Editing a minibinder against an Aureispira FeoA-like protein

The target was the ferrous iron transporter FeoA-like domain-containing protein from Aureispira.

Target sequence: MVLTDLNVGEKAIIENFNNPQVELVMTDMGCPLGTTIELYHKTLSNGPISIKTASGNLLAIRSNEAKNLTIRKQ

Starting binder: NNIYFLPASKENMSDEEINFVFEIVNESFGVSEEYQKAKKKSKKEKKKALKKLRKIRKKVERKASKYPEEIIEELLEFVDEVIDDIAQ

All structures were predicted, and the binding outcomes were computed from them, not measured.

The first candidate changed binder K to N at position 41 and V to A at position 82. Predicted binding worsened sharply. V82 had rested against target P48, which the smaller alanine only grazed, and N41 lost the lysine's faint contact with target L44. Thinner packing around P48 may have contributed.

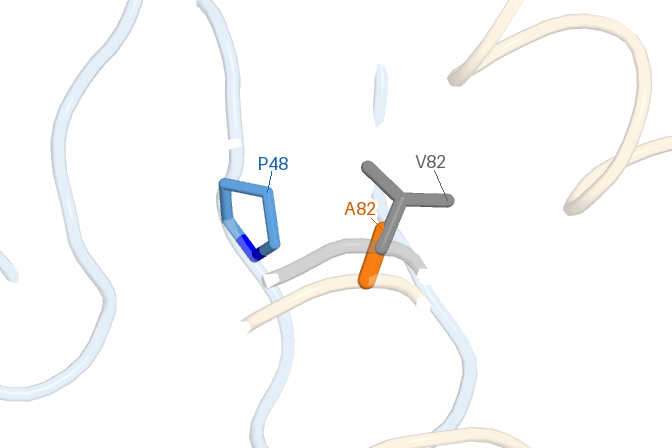
V to A at position 82 beside target P48, with old side chains gray, new ones orange and target residues blue. Only one of the repeated predictions is pictured each time, with dashes for its possible hydrogen bonds; the text goes by what most predictions agree on, which may be fewer bonds.

Two changes were made to the starting binder: Q to L at position 36 and E to A at position 77. The computed outcome was a large decline. L36 still lay against target T43 and L44, but could not make glutamine's hydrogen bond to the K42 backbone. A77 gave up both a salt bridge and most of the packing with target R62.

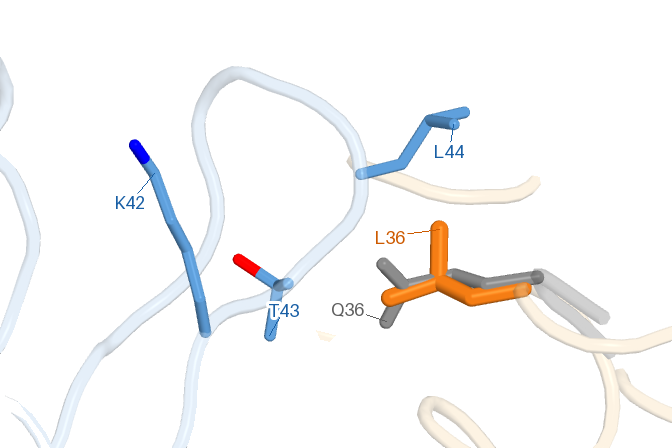
Q to L at position 36, with target K42, T43 and L44.

The variant with S to N at position 32 and Q to K at position 88 was predicted to be a much weaker binder than the running best. N32 settled against target T43 while binder Q36 lost that contact, suggesting competition for space. At the binder's C-terminus, K88 dropped the hydrogen bond to target S45.

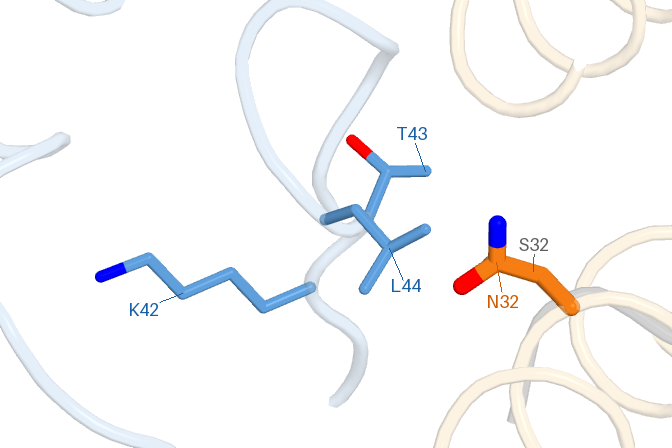
S to N at position 32, with target K42, T43 and L44.

Per the model, F to Y at position 29 with D to V at position 85 probably lowered affinity greatly. The complex could not be placed reliably. F29, in the first helix, had nestled among target H41, T43, P48, I49 and S50, where an added hydroxyl might not fit. D85, in the third helix, had hydrogen-bonded to the target backbone from L44 to G47, which valine's side chain cannot do.

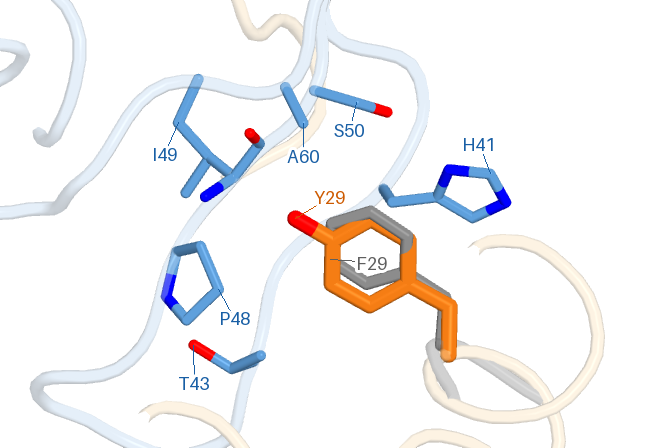
F to Y at position 29, laid onto the earlier pose, with target H41, T43, P48, I49, S50 and A60.

With L to F at position 6 and F to L at position 78, the modelled interface bound worse. F6, in the binder's N-terminal loop, gained contacts with target V22, V25, M26, I61 and E65 and a backbone hydrogen bond to A60. L78 still met target P48. These contacts did not explain the decline.

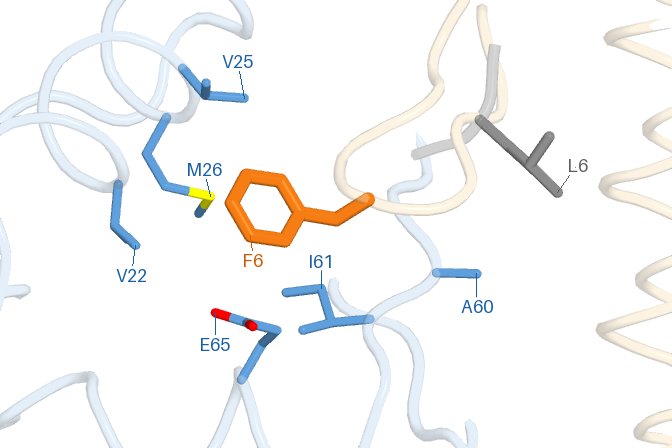
L to F at position 6, the old binder laid onto the new pose, with target V22, V25, M26, A60, I61 and E65.

Between the running best and a variant with F to W at position 78 and D to E at position 85, the better predicted binder was the running best, by far. The variant had no dependable binding geometry. Tryptophan may have crowded target P48, or glutamate's extra carbon may have carried its charge past the L44 to G47 backbone.

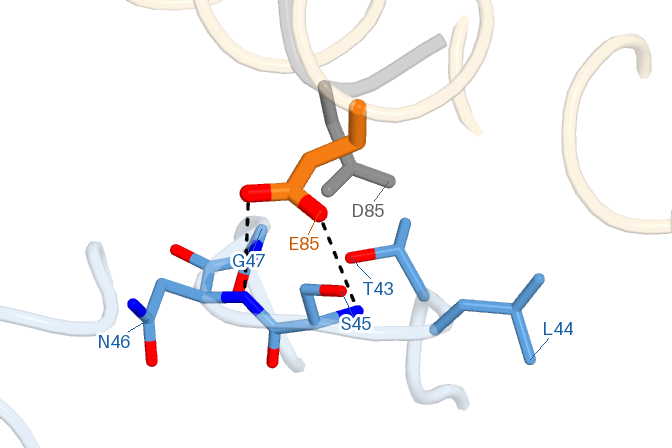
D to E at position 85, with target T43 through G47.

Predicted binding with F to V at position 22 and F to T at position 78 worsened greatly, and the model found no convincing arrangement. F22 had only brushed target L58, while F78 had lain against P48. Removing both rings might also have loosened the binder's own helical packing.

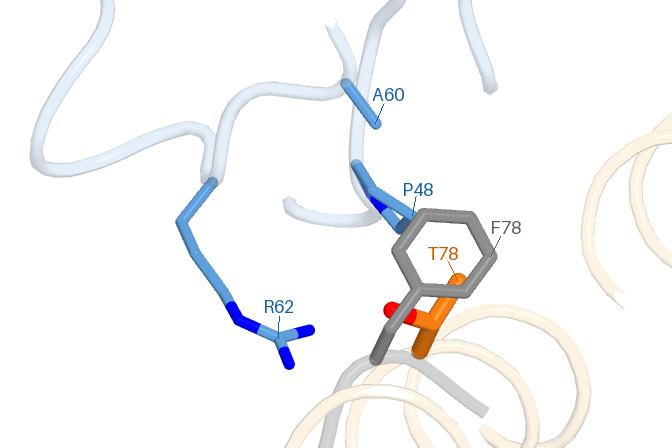
F to T at position 78, with target P48, A60 and R62.

Next came K to L at position 10 and F to L at position 29. The computed result was a steep decline. Neither residue at position 10 held a lasting target contact. L29 kept target H41 and P48 but lost T43, I49 and S50, suggesting that this site needed the broader aromatic ring.

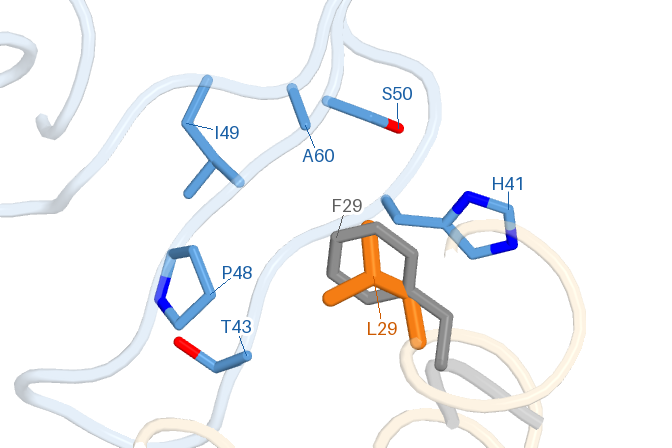
F to L at position 29, with target H41, T43, P48, I49, S50 and A60.

The variant with A to P at position 8 and E to D at position 81 was predicted to bind more strongly than the running best. D81 kept the contact with target P48 and formed a salt bridge with R62, against which glutamate had only packed. P8 made no stable target contact but may have stiffened the loop, where binder L6 gained a backbone hydrogen bond to target A60. Both edits were carried forward.

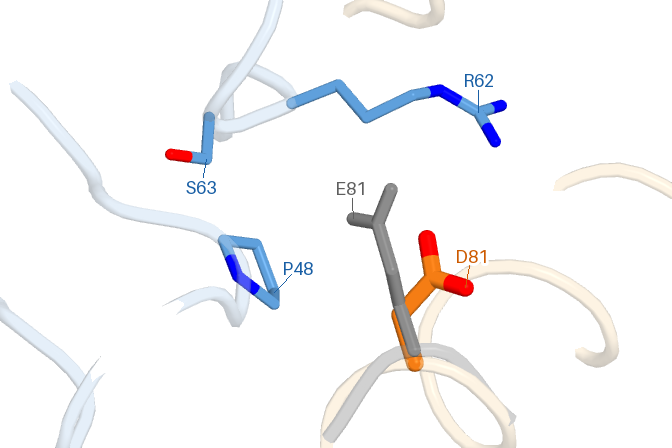
E to D at position 81, with target P48, R62 and S63.

According to the model, Y to V at position 35 with D to L at position 85 probably cut affinity severely. No trustworthy complex emerged. Y35 had only skimmed target L44, so the likelier cause was leucine's inability to accept the target loop's hydrogen bonds.

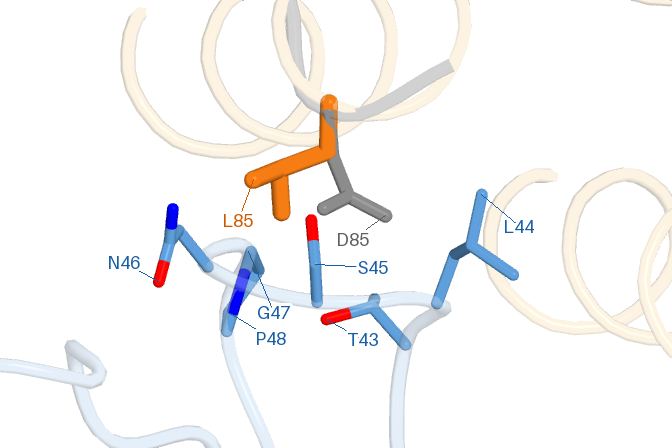
D to L at position 85, laid onto the earlier pose, with target T43 through P48.

With P to F at position 7 and E to L at position 77, the modelled interface bound better. L77 lost the salt bridge but still lay along target R62, which binder D81 continued to pair with. Position 7 had no consistent target contact before or after. Nearby, binder L6 gained target E65 while losing its A60 hydrogen bond, and binder K10 reached target M29. The credit could not be divided, and both edits entered the running best.

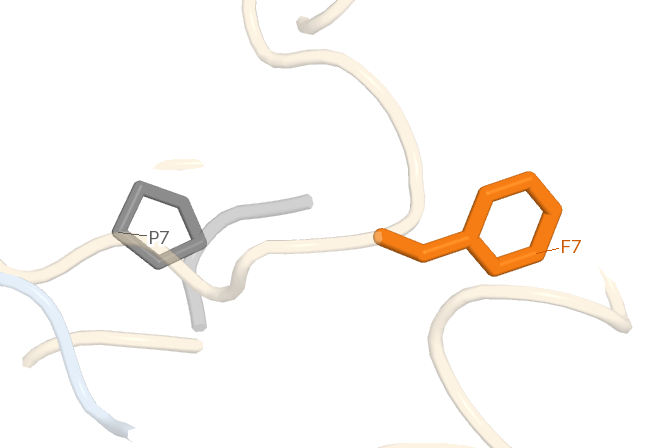
P to F at position 7, the old binder laid onto the new pose, with no target residue close enough to draw.

Of the running best and a variant with L to A at position 6 and E to K at position 33, the prediction strongly favored the running best. L6 had covered target V22, V25, M26, L59 and E65, a mostly hydrophobic patch that alanine was probably too short to fill. A6 made only a backbone hydrogen bond to A60. K33 lost a marginal contact with target H41.

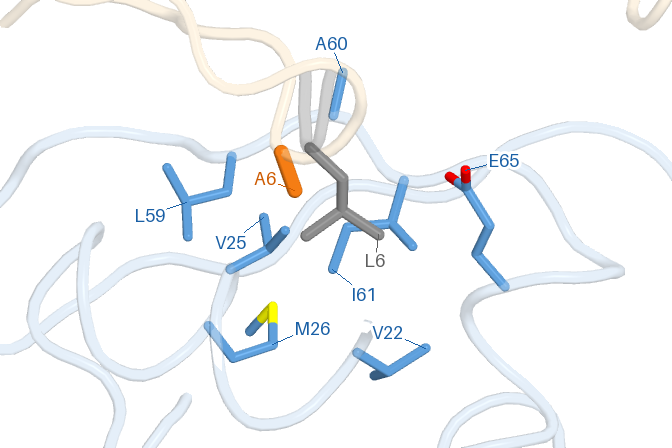
L to A at position 6, with target V22, V25, M26, L59, A60, I61 and E65.

Computed binding with S to D at position 32 and E to K at position 33 worsened. Both new residues engaged target H41, D32 through a hydrogen bond. D32 also pressed against target T43 while binder F29 lost it, again suggesting that a larger residue here displaced a neighbor.

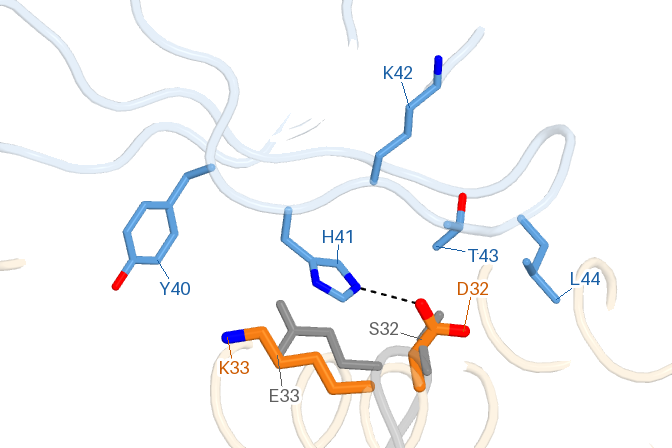
S to D at position 32 and E to K at position 33, with target Y40 through L44.

The binder then received Y to R at position 4 and D to S at position 85. The predicted outcome was a large decline. R4 kept the backbone hydrogen bonds to target L58 and A60 but lost tyrosine's packing with M29 and N57. S85, short and uncharged, lost all of aspartate's hydrogen bonds to the target loop.

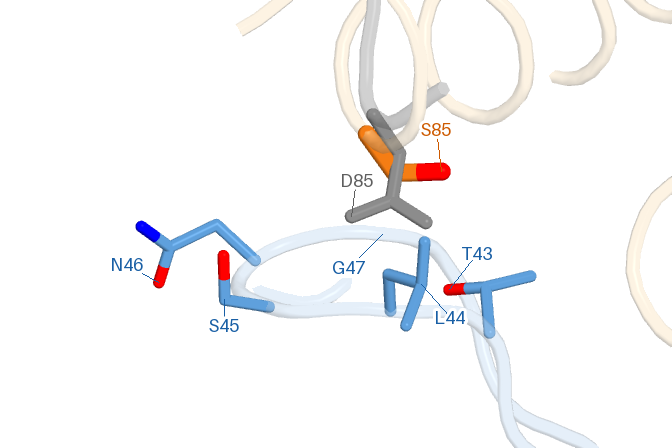
D to S at position 85, with target T43 through G47.

The variant with Y to R at position 4 and E to K at position 33 was a far weaker predicted binder than the running best, even with D85 intact. R4 reached target M29 but not N57, and K33 had no lasting contact. As in the previous candidate, binder N1 and N2 lost hydrogen bonds to target G56 and N57, so tyrosine may have steadied the N-terminus.

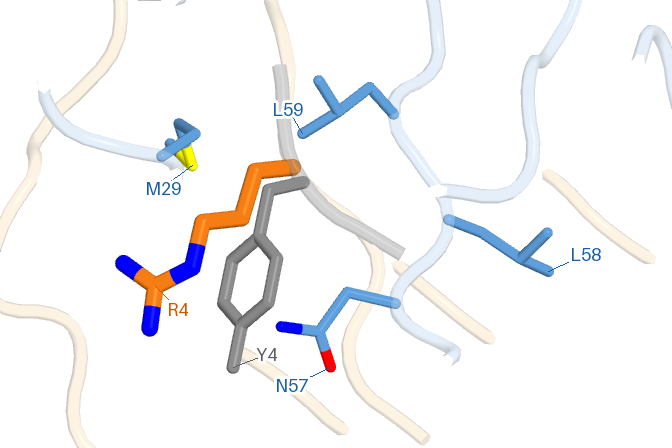
Y to R at position 4, with target M29, N57, L58 and L59.

Per the model, E to R at position 74 with D to E at position 81 probably reduced affinity substantially. E81 retained the P48 contact and R62 salt bridge on the target. R74 lost a faint contact with R62, perhaps through like-charge repulsion. The binder's N-terminal hydrogen bonds also weakened or vanished, for no evident reason.

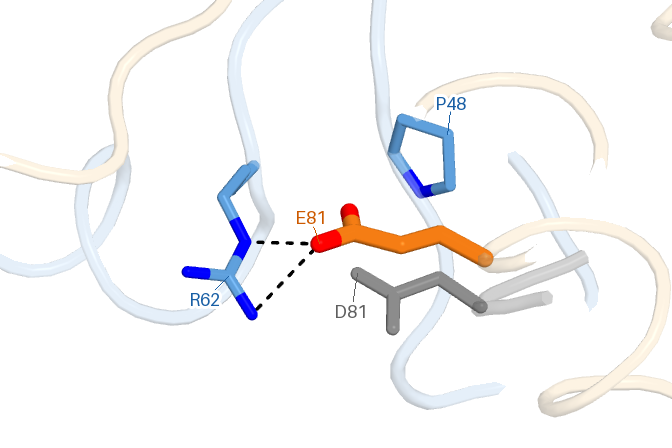
D to E at position 81, with target P48 and R62.

With L to F at position 6 and E to N at position 11, the computed interface bound worse. F6 exchanged target L59 for I61 and added the A60 backbone hydrogen bond. N11 just grazed target M29, which binder K10 lost. Both F6 candidates had declined, hinting that extra bulk did not help here.

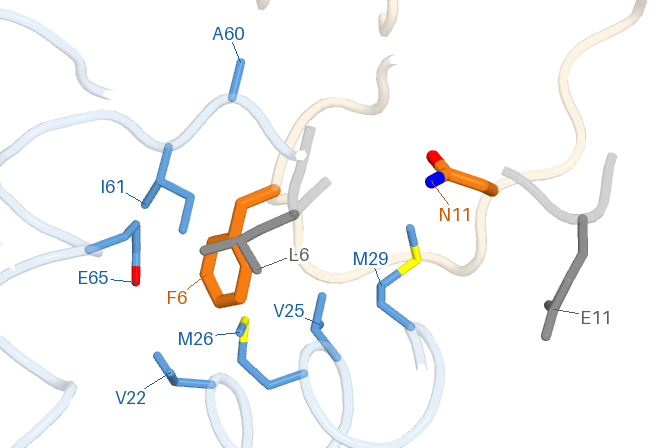
L to F at position 6 and E to N at position 11, with target V22, V25, M26, M29, A60, I61 and E65.

Between the running best and a variant with F to L at position 5 and L to V at position 6, the running best was the better predicted binder. L5 largely lost contact with target A60. V6 gained target I61 and the A60 hydrogen bond but gave up V22, L59 and E65, consistent with insufficient reach.

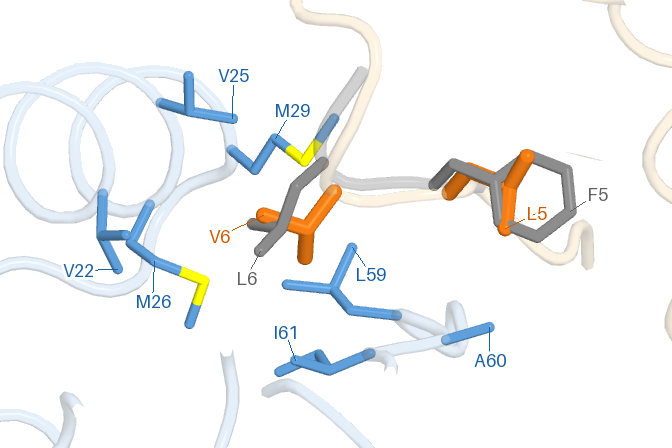
F to L at position 5 and L to V at position 6, with target V22, V25, M26, M29, L59, A60 and I61.

Predicted binding with N to D at position 1 and Q to L at position 88 worsened. N1 had hydrogen-bonded to the target G56 backbone; D1 did not, perhaps because its side chain lacks a donor. L88 lost only light contacts with target S45 and N46.

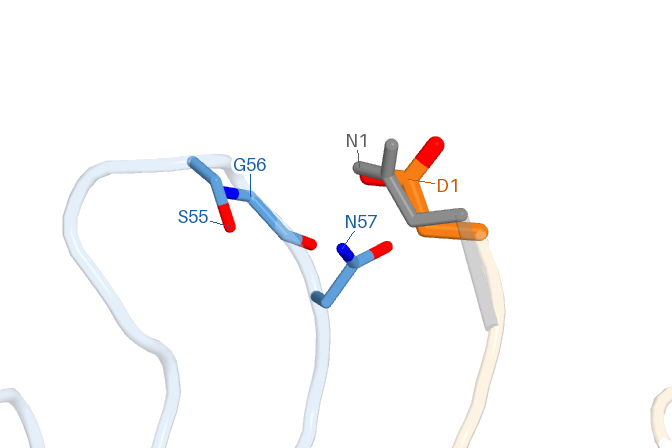
N to D at position 1, with target S55, G56 and N57.

The overall best design carried P to F at position 7, A to P at position 8, E to L at position 77 and E to D at position 81. It was predicted to bind far better than the start, with a confidently modelled interface.

Final binder: NNIYFLFPSKENMSDEEINFVFEIVNESFGVSEEYQKAKKKSKKEKKKALKKLRKIRKKVERKASKYPEEIIEELLLFVDDVIDDIAQ

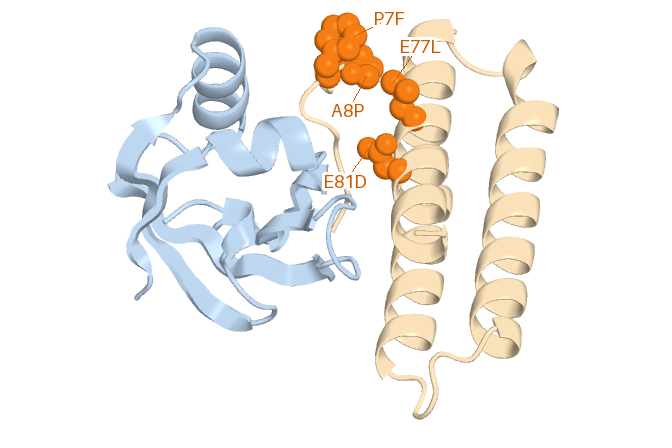
The final complex, target pale blue and binder pale orange, with changed side chains as orange spheres.

Since edits came in pairs, preferences at single positions remained inferences. The predictions favored aspartate at binder position 85 to hold the target's L44 to G47 loop; every candidate with a longer, shorter or hydrophobic substitute fared far worse. Around target P48 they favored binder F29, F78 and V82, with Q36 hydrogen-bonding to the target K42 backbone. Target R62 was best served by a short acid at binder position 81 and leucine at 77.

Along target G56 to A60, the predictions favored an extended binder N-terminus making backbone hydrogen bonds, with N1, aromatic Y4 and F5, and a leucine at position 6 covering target V22, V25 and M26. They disfavored shrinking these hydrophobic side chains, enlarging binder S32 or L6, and introducing positive charge at binder positions 4, 33 or 74.